The binder covers a patch of a histidine triad nucleotide-binding protein from Eubacteriales, where hydrophobic side chains from a short helix, strands and loops lie beside a few charged ones.

Target sequence: MTSYRIFEVDDVDCIFCKIVKGEIPSTKVYENDRVLAFKDIHPQAPVHIIVIPKEHIPDAEHINSENASILADIFLAIKEIAKLTGVNESGYRIINNCGKAAGQTVFHLHFHLLGGKSMSDSMV

Starting binder: GRRRTIRRLLRVALRYFSPRIADALTARSAERIDPRAAAEVILQAGHFFGVPDIERLRRELEEALQ

Computed backbone of the complex, before any changes:
């Protein structure tokens, strides 16, 4: 039983899966067969992109030897997005939150790409 | 029943989201008559879209599930 689930659901359905299916609109910036990236609704930086697997993986603790190859696809997508937005030159931060204590509120594995402003070296 | 519960959850979602978004948030769970899945997706949307009072949304969802 995961402590992240509030309402004890047997089947996984989530807002990011609905975005992948096109049921909820998004501003897409990158897409291939396995990865989707879209703009955050409330950006914390001039570049704030959410990068996700199309497959529903709840969090980093659900990465295993069978699905780990998705991480290579995600980081290659991040590299391309960083080039397209110019933050490959100015610098960027990649953040993954795993679990409620880390601030995860959508239980579909996602990475925040943040850039386009100066950021302190503070991690929290 | 469960259909009545789904309708209550949709009513909660309509307080925070447009009709199109609220329908999209509940559509799969309404098809499967799965109120707990619908409540989870609505709460996730509350976080993602940044609703003003996420704890109130949580309490309203919990009440609707009863």
């Amino acid at each position: 039983m995961t402590s992240y689930r509030i309402f004890e659901v047997d089947d996984v359905d989530c807002i990011f899966c609905k975005i992948v299916k096109g049921e909820i609109p998004s501003t897409k910036v990158y897409e291939n067969d396995r990865v989707l990236a879209f703009k955050d609704i409330h950006p914390q930086a001039p570049v704030h992109i959410i990068v996700i697997p199309k497959e529903h993986i709840p969090d980093a603790e659900h990465i295993n030897s069978e699905n780990a190859s998705i991480l290579a696809d995600i980081f290659l997508a991040i590299k391309e997005i960083a080039k397209l937005t110019g933050v490959n030159e100015s610098g960027y931060r990649i953040i993954n939150n795993c679990g409620k204590a880390a601030g995860q509120t959508v239980f579909h594995l996602h990475f925040h790409l943040l850039g386009g402003k100066s950021m302190s070296d503070s991690m929290v | 029943g469960r259909r009545r519960t789904i309708r209550r959850l949709l009513r909660v979602a309509l307080r925070y989201f447009s009709p199109r978004i609220a329908d999209a948030l509940t559509a799969r769970s309404a098809e499967r008559i799965d109120p707990r899945a619908a409540a989870e997706v609505i709460l996730q949307a509350g976080h993602f879209f940044g609703v003003p009072d996420i704890e109130r949304l949580r309490r309203e969802l919990e009440e609707a599930l009863q």

All structures are predictions, and each verdict on binding is calculated from them rather than measured. Every design mutates the template, the best binder so far.

Initially, the binder's third helix makes most of the contacts. Its F48 sits among target I15, F16, I19, F38 and I41, with H47 against target T105 and V41 against target D13, C14 and K18. The second helix lies along target K18 and I24.

R28K, F49R and R58L together are computed to be strongly unfavorable. No reliable binding pose emerges. Binder F49 rests on target I41 in the template, so a charged arginine may suit that spot poorly. K28 keeps a positive charge that could repel target K21, and binder R58 has no stable contact to lose.

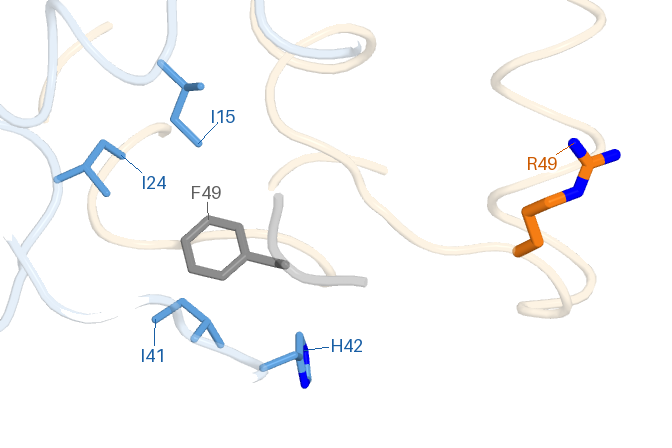
F49R, overlaid on the template's pose, with the old side chain gray, the new one orange and target I15, I24, I41 and H42 blue. In every panel, a dashed line is a polar contact in that particular model; the text follows the consensus of the predictions, so the two can differ.

With R32H, E40Q and A45G, the design ranks far worse and its placement is uncertain. The template's E40 only grazes target R5, I6, V9 and F107, and its A45 grazes target I15. Glycine may loosen the third helix, though the mutations cannot be separated.

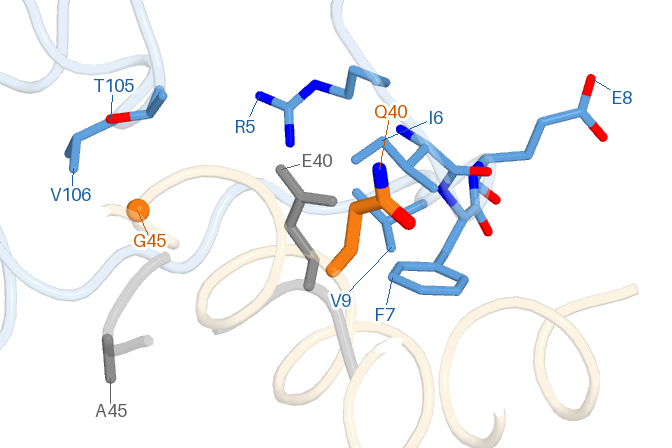
E40Q and A45G, overlaid on the template's pose, near target R5, I6, V9 and V106.

E40D, L43F and F48Y give a much poorer predicted binder, without a dependable pose. Aspartate keeps the charge at binder position 40 but favors helices less, phenylalanine enlarges a residue with no regular target contact, and tyrosine adds a hydroxyl at the hydrophobic cluster. The contacts do not identify a cause.

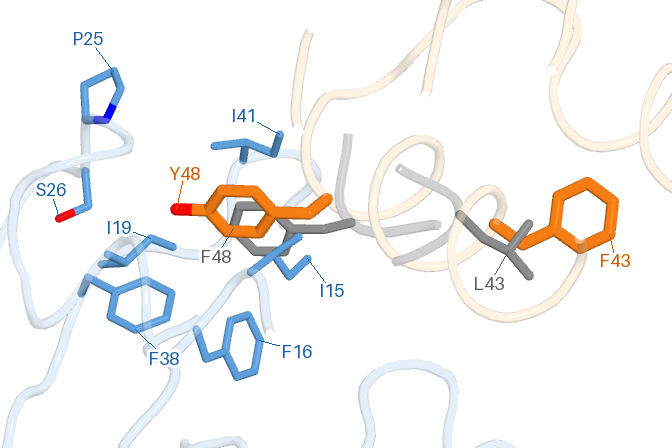
F48Y and L43F with target I15, F16, I19, F38 and I41.

A39V with E40M is predicted to diminish binding. The binder's position becomes unclear, although neither original residue makes a firm target contact. Valine branches close to the backbone and may fit the third helix less well than alanine.

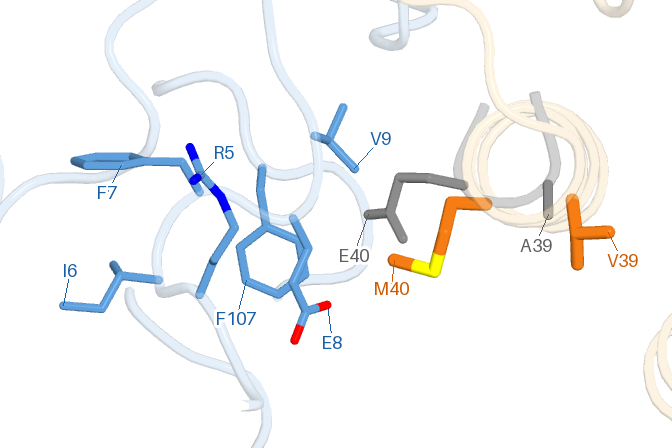
E40M and A39V beside target R5, I6, F7 and V9.

Under A39L and G50L, the modelled interface deteriorates sharply and no trustworthy pose remains. Binder G50 lies in the loop after the third helix, just brushing target H42. Glycine can adopt backbone angles that leucine resists, which may matter in this turn.

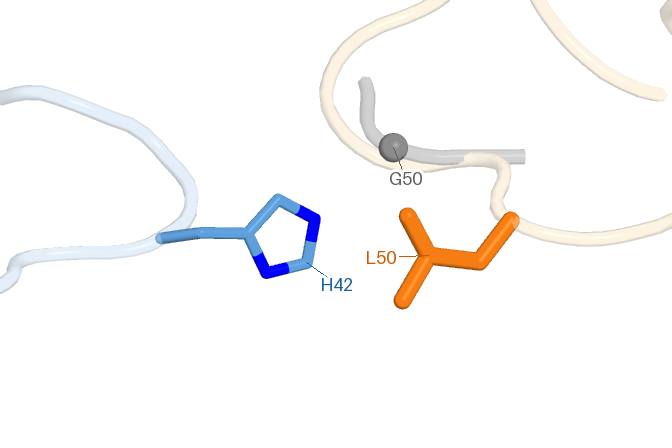
G50L, overlaid on the template's pose, next to target H42.

S29G plus G50S ranks far worse, again with no settled pose. Even a small replacement for binder G50 accompanies a loss, consistent with a turn that needs glycine. However, S29G could also weaken the second helix where it skims target D13.

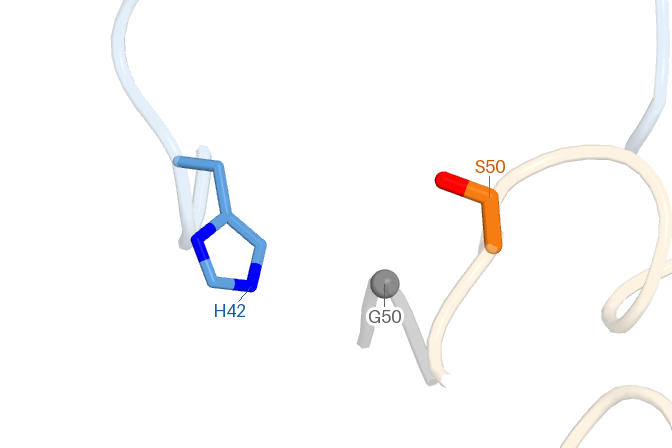
G50S, overlaid on the template's pose, beside target H42.

The pair V41K and Q44F is computed to be highly unfavorable. Docking is uncertain. In the template, binder Q44 hydrogen-bonds to the backbone of target I15 and leans on I15 and V106. Phenylalanine cannot supply that bond, while lysine at binder position 41 would bring a like charge toward target K18.

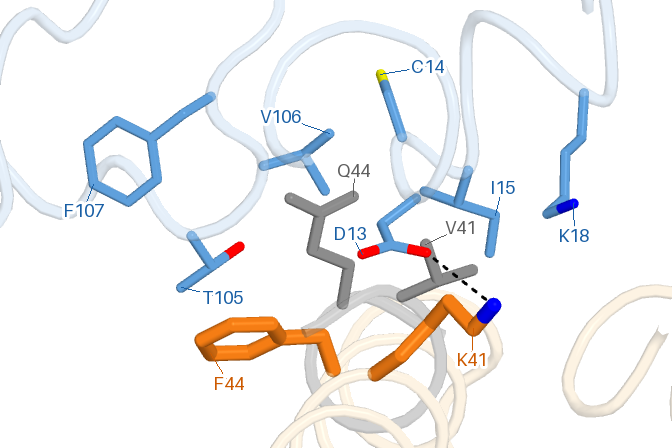
Q44F and V41K among target D13, C14, I15, K18 and V106.

A24K, L25I and L65R are predicted to diminish binding greatly, leaving the pose unresolved. The template's A24 lies against target I24 and forms a backbone hydrogen bond with target K18, so a long, positive side chain may crowd or repel this neighborhood. Binder L25 touches the target only lightly, and L65 has no consistent contact.

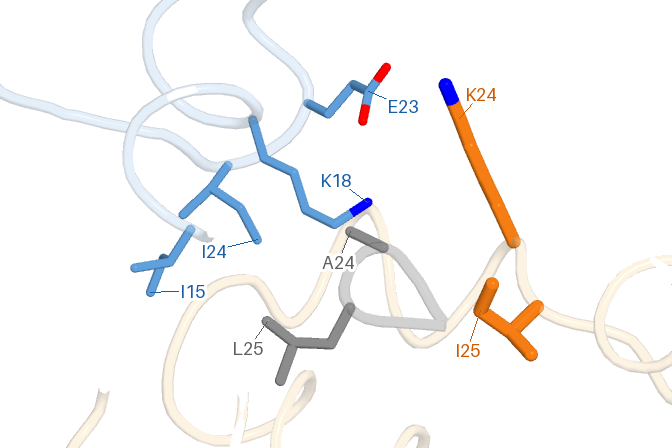
A24K and L25I, overlaid on the template's pose, near target I15, K18 and I24.

Combining A39S, A45D and F48L yields a far poorer predicted binder with no credible placement. Leucine may underfill the cluster occupied by binder F48, and aspartate puts a charge next to hydrophobic target I15. Either could contribute.

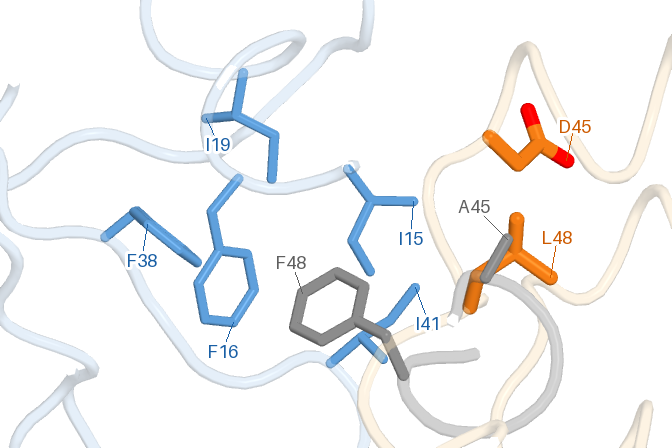
F48L and A45D with target I15, F16, I19, F38 and I41.

After V41M and Q44L, the modelled interface deteriorates badly and the pose is indeterminate. Leucine is close to glutamine in size but cannot bond to the target backbone, suggesting that polarity matters at binder position 44. The longer methionine might also fit poorly against target D13, C14 and K18.

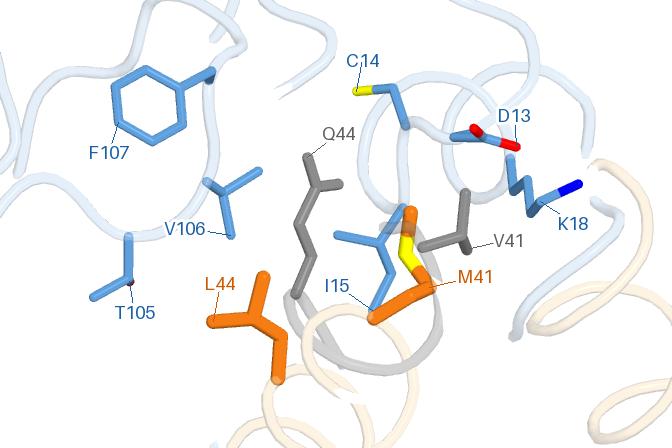
Q44L and V41M beside target D13, C14, I15, K18 and V106.

R32H and L43E rank far worse, and the binder finds no convincing position. Neither original residue holds a regular target contact, so the contacts leave this result unexplained.

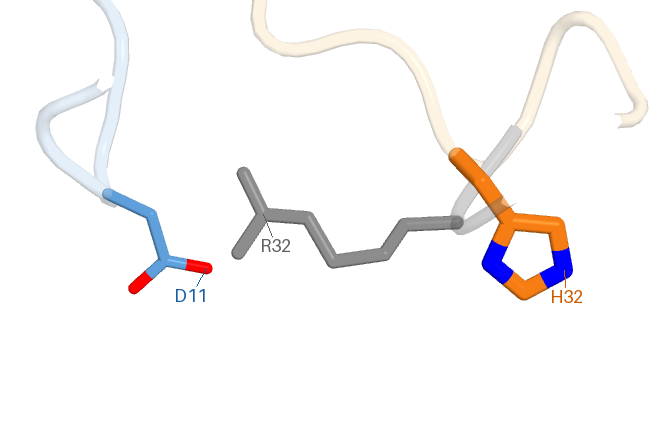
R32H, overlaid on the template's pose, near target D11.

E40S with F48Y is computed to be favorable, and this design becomes the template. Binder Y48 keeps the hydrophobic partners of phenylalanine, while the smaller S40 only brushes target I6. Elsewhere, binder R32 gains a salt bridge to target D13, and binder Q44 bonds to the D13 backbone while leaving target V106. Binder D34 also comes near the like charge of D13. Since F48Y appeared in an earlier losing design, its company evidently matters. Removing bulk and charge at position 40 may let the binder settle closer.

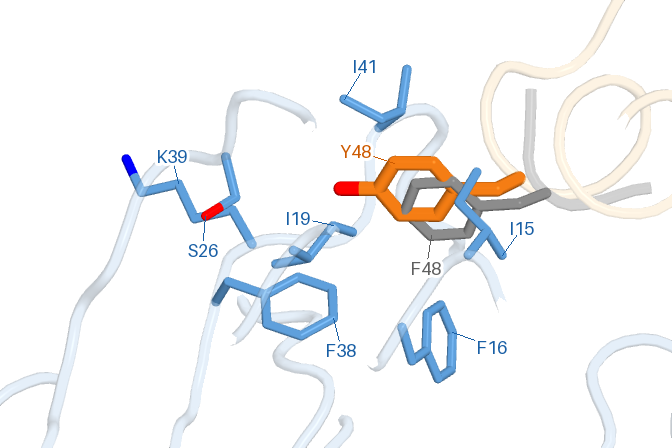
F48Y among target I15, F16, I19, F38 and I41.

T26V, S29A and L43E are predicted to boost binding, and all three carry forward. Where leucine had no lasting contact, binder E43 hydrogen-bonds to target Y4 and lies against Y4 and I6. Binder R36 and A39 also meet Y4, and S40 bonds to the backbone of target R5. Neither V26 nor A29 holds a contact. The new grip on the target's N-terminal stretch plausibly explains the gain, although L43E lost when paired with R32H on the starting binder.

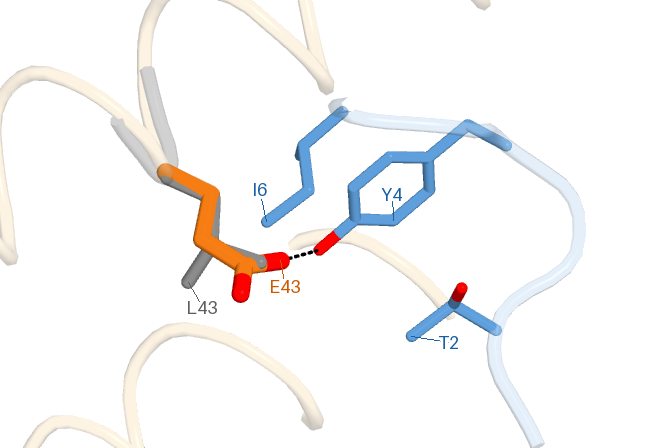
L43E with target T2, Y4 and I6.

With L25I and I33G, the modelled interface improves, giving a new template. Binder position 25 exchanges packing on target I24 for a backbone hydrogen bond with target K18, and binder A29 gains one with target D13. Binder R36 shifts from target Y4 to F7, whose backbone now bonds to binder S40. Binder I21 leaves target I24, and the like-charge approach of binder D34 to target D13 disappears. G33 has no stable contact but may let its loop rearrange. L25I was also part of an earlier loss, so it cannot be credited alone.

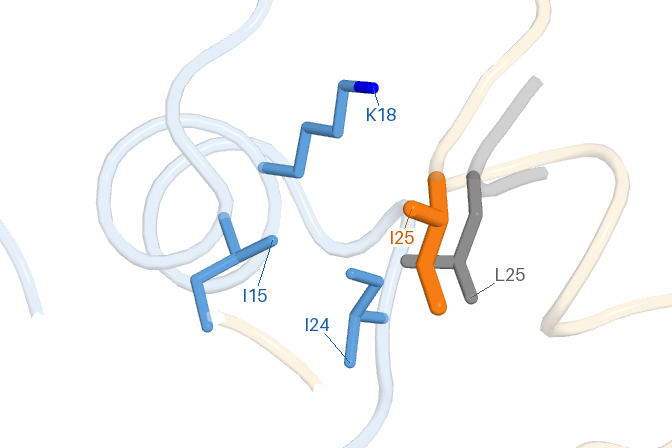
L25I near target I15, K18 and I24.

I25K and L61F make a much poorer predicted binder, with no reliable pose. Lysine places a positive charge where binder I25 meets target K18, inviting repulsion. Binder L61, in the fourth helix, rests on target Y4 in the template, and phenylalanine may be too bulky there.

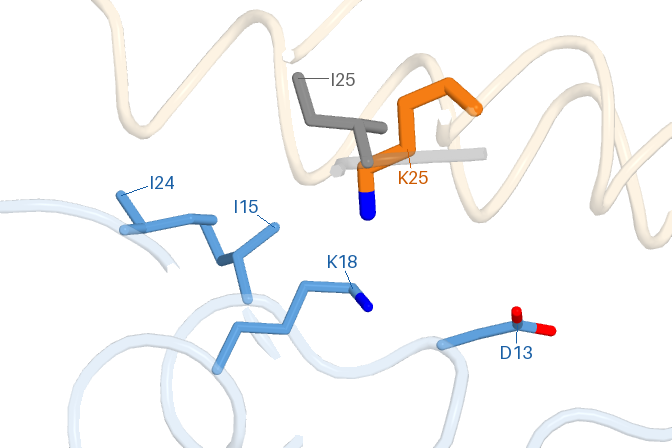
I25K beside target D13, I15, K18 and I24.

L14R with A27S ranks about level with the template, which is retained. Binder position 14, in the first helix, makes no steady contact with either side chain, and S27 merely grazes target K18. Both positions appear peripheral.

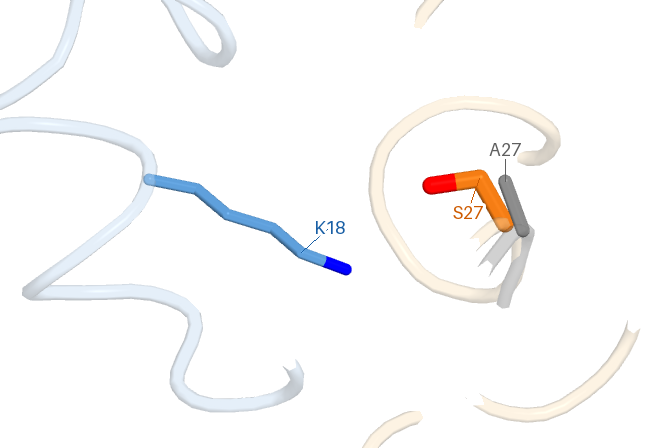
A27S next to target K18.

E43L and Q44V are computed to be strongly unfavorable. Binder L43 still touches target I6 but loses the hydrogen bond and packing with target Y4. Binder V44 lies against target F7, I15 and V106, but lacks glutamine's bonds to the backbones of target F7 and F107. Binder V41 gains packing on target D13, while binder I25, R36 and Y48 lose contacts with target K18, F7 and I50, respectively. Hydrophobic packing apparently cannot replace the polar anchors.

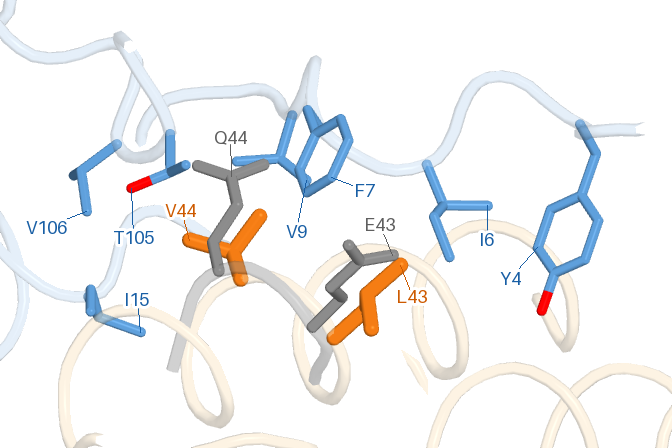
Q44V and E43L among target Y4, I6, F7, I15 and V106.

The best design overall carries L25I, T26V, S29A, I33G, E40S, L43E and F48Y. It ranks far better than the start, and its interface is predicted with confidence.

Final binder: GRRRTIRRLLRVALRYFSPRIADAIVARAAERGDPRAAASVIEQAGHYFGVPDIERLRRELEEALQ

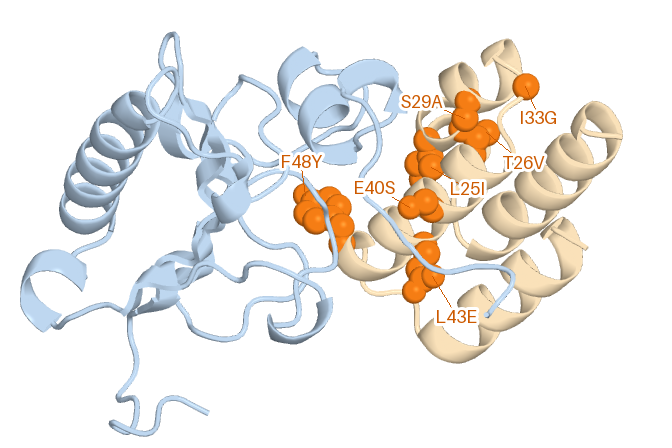
The final complex, with the target pale blue, the binder pale orange and side chains that differ from the start as orange spheres.

The predictions favor a third helix that combines aromatic packing with polar anchors, though all mutations were tested in groups. Binder position 48 suits an aromatic ring against target I15, F16, I19, F38, I41 and I50, flanked by F49 on target I41, A45 on target I15 and H47 on target T105. The preferred polar residues are a small serine at 40 for the target F7 backbone, glutamate at 43 for target Y4, and glutamine at 44 for the target F7 and F107 backbones.

Around this center, the best model pairs binder R32 with target D13, keeps uncharged residues at binder positions 24 and 25 beside target K18, and covers target Y4 with binder A39, L61 and L65. The predictions argue against hydrophobic replacements for binder Q44, lysines facing target K18, charges at binder positions 45 and 49, and loss of the loop glycine at 50.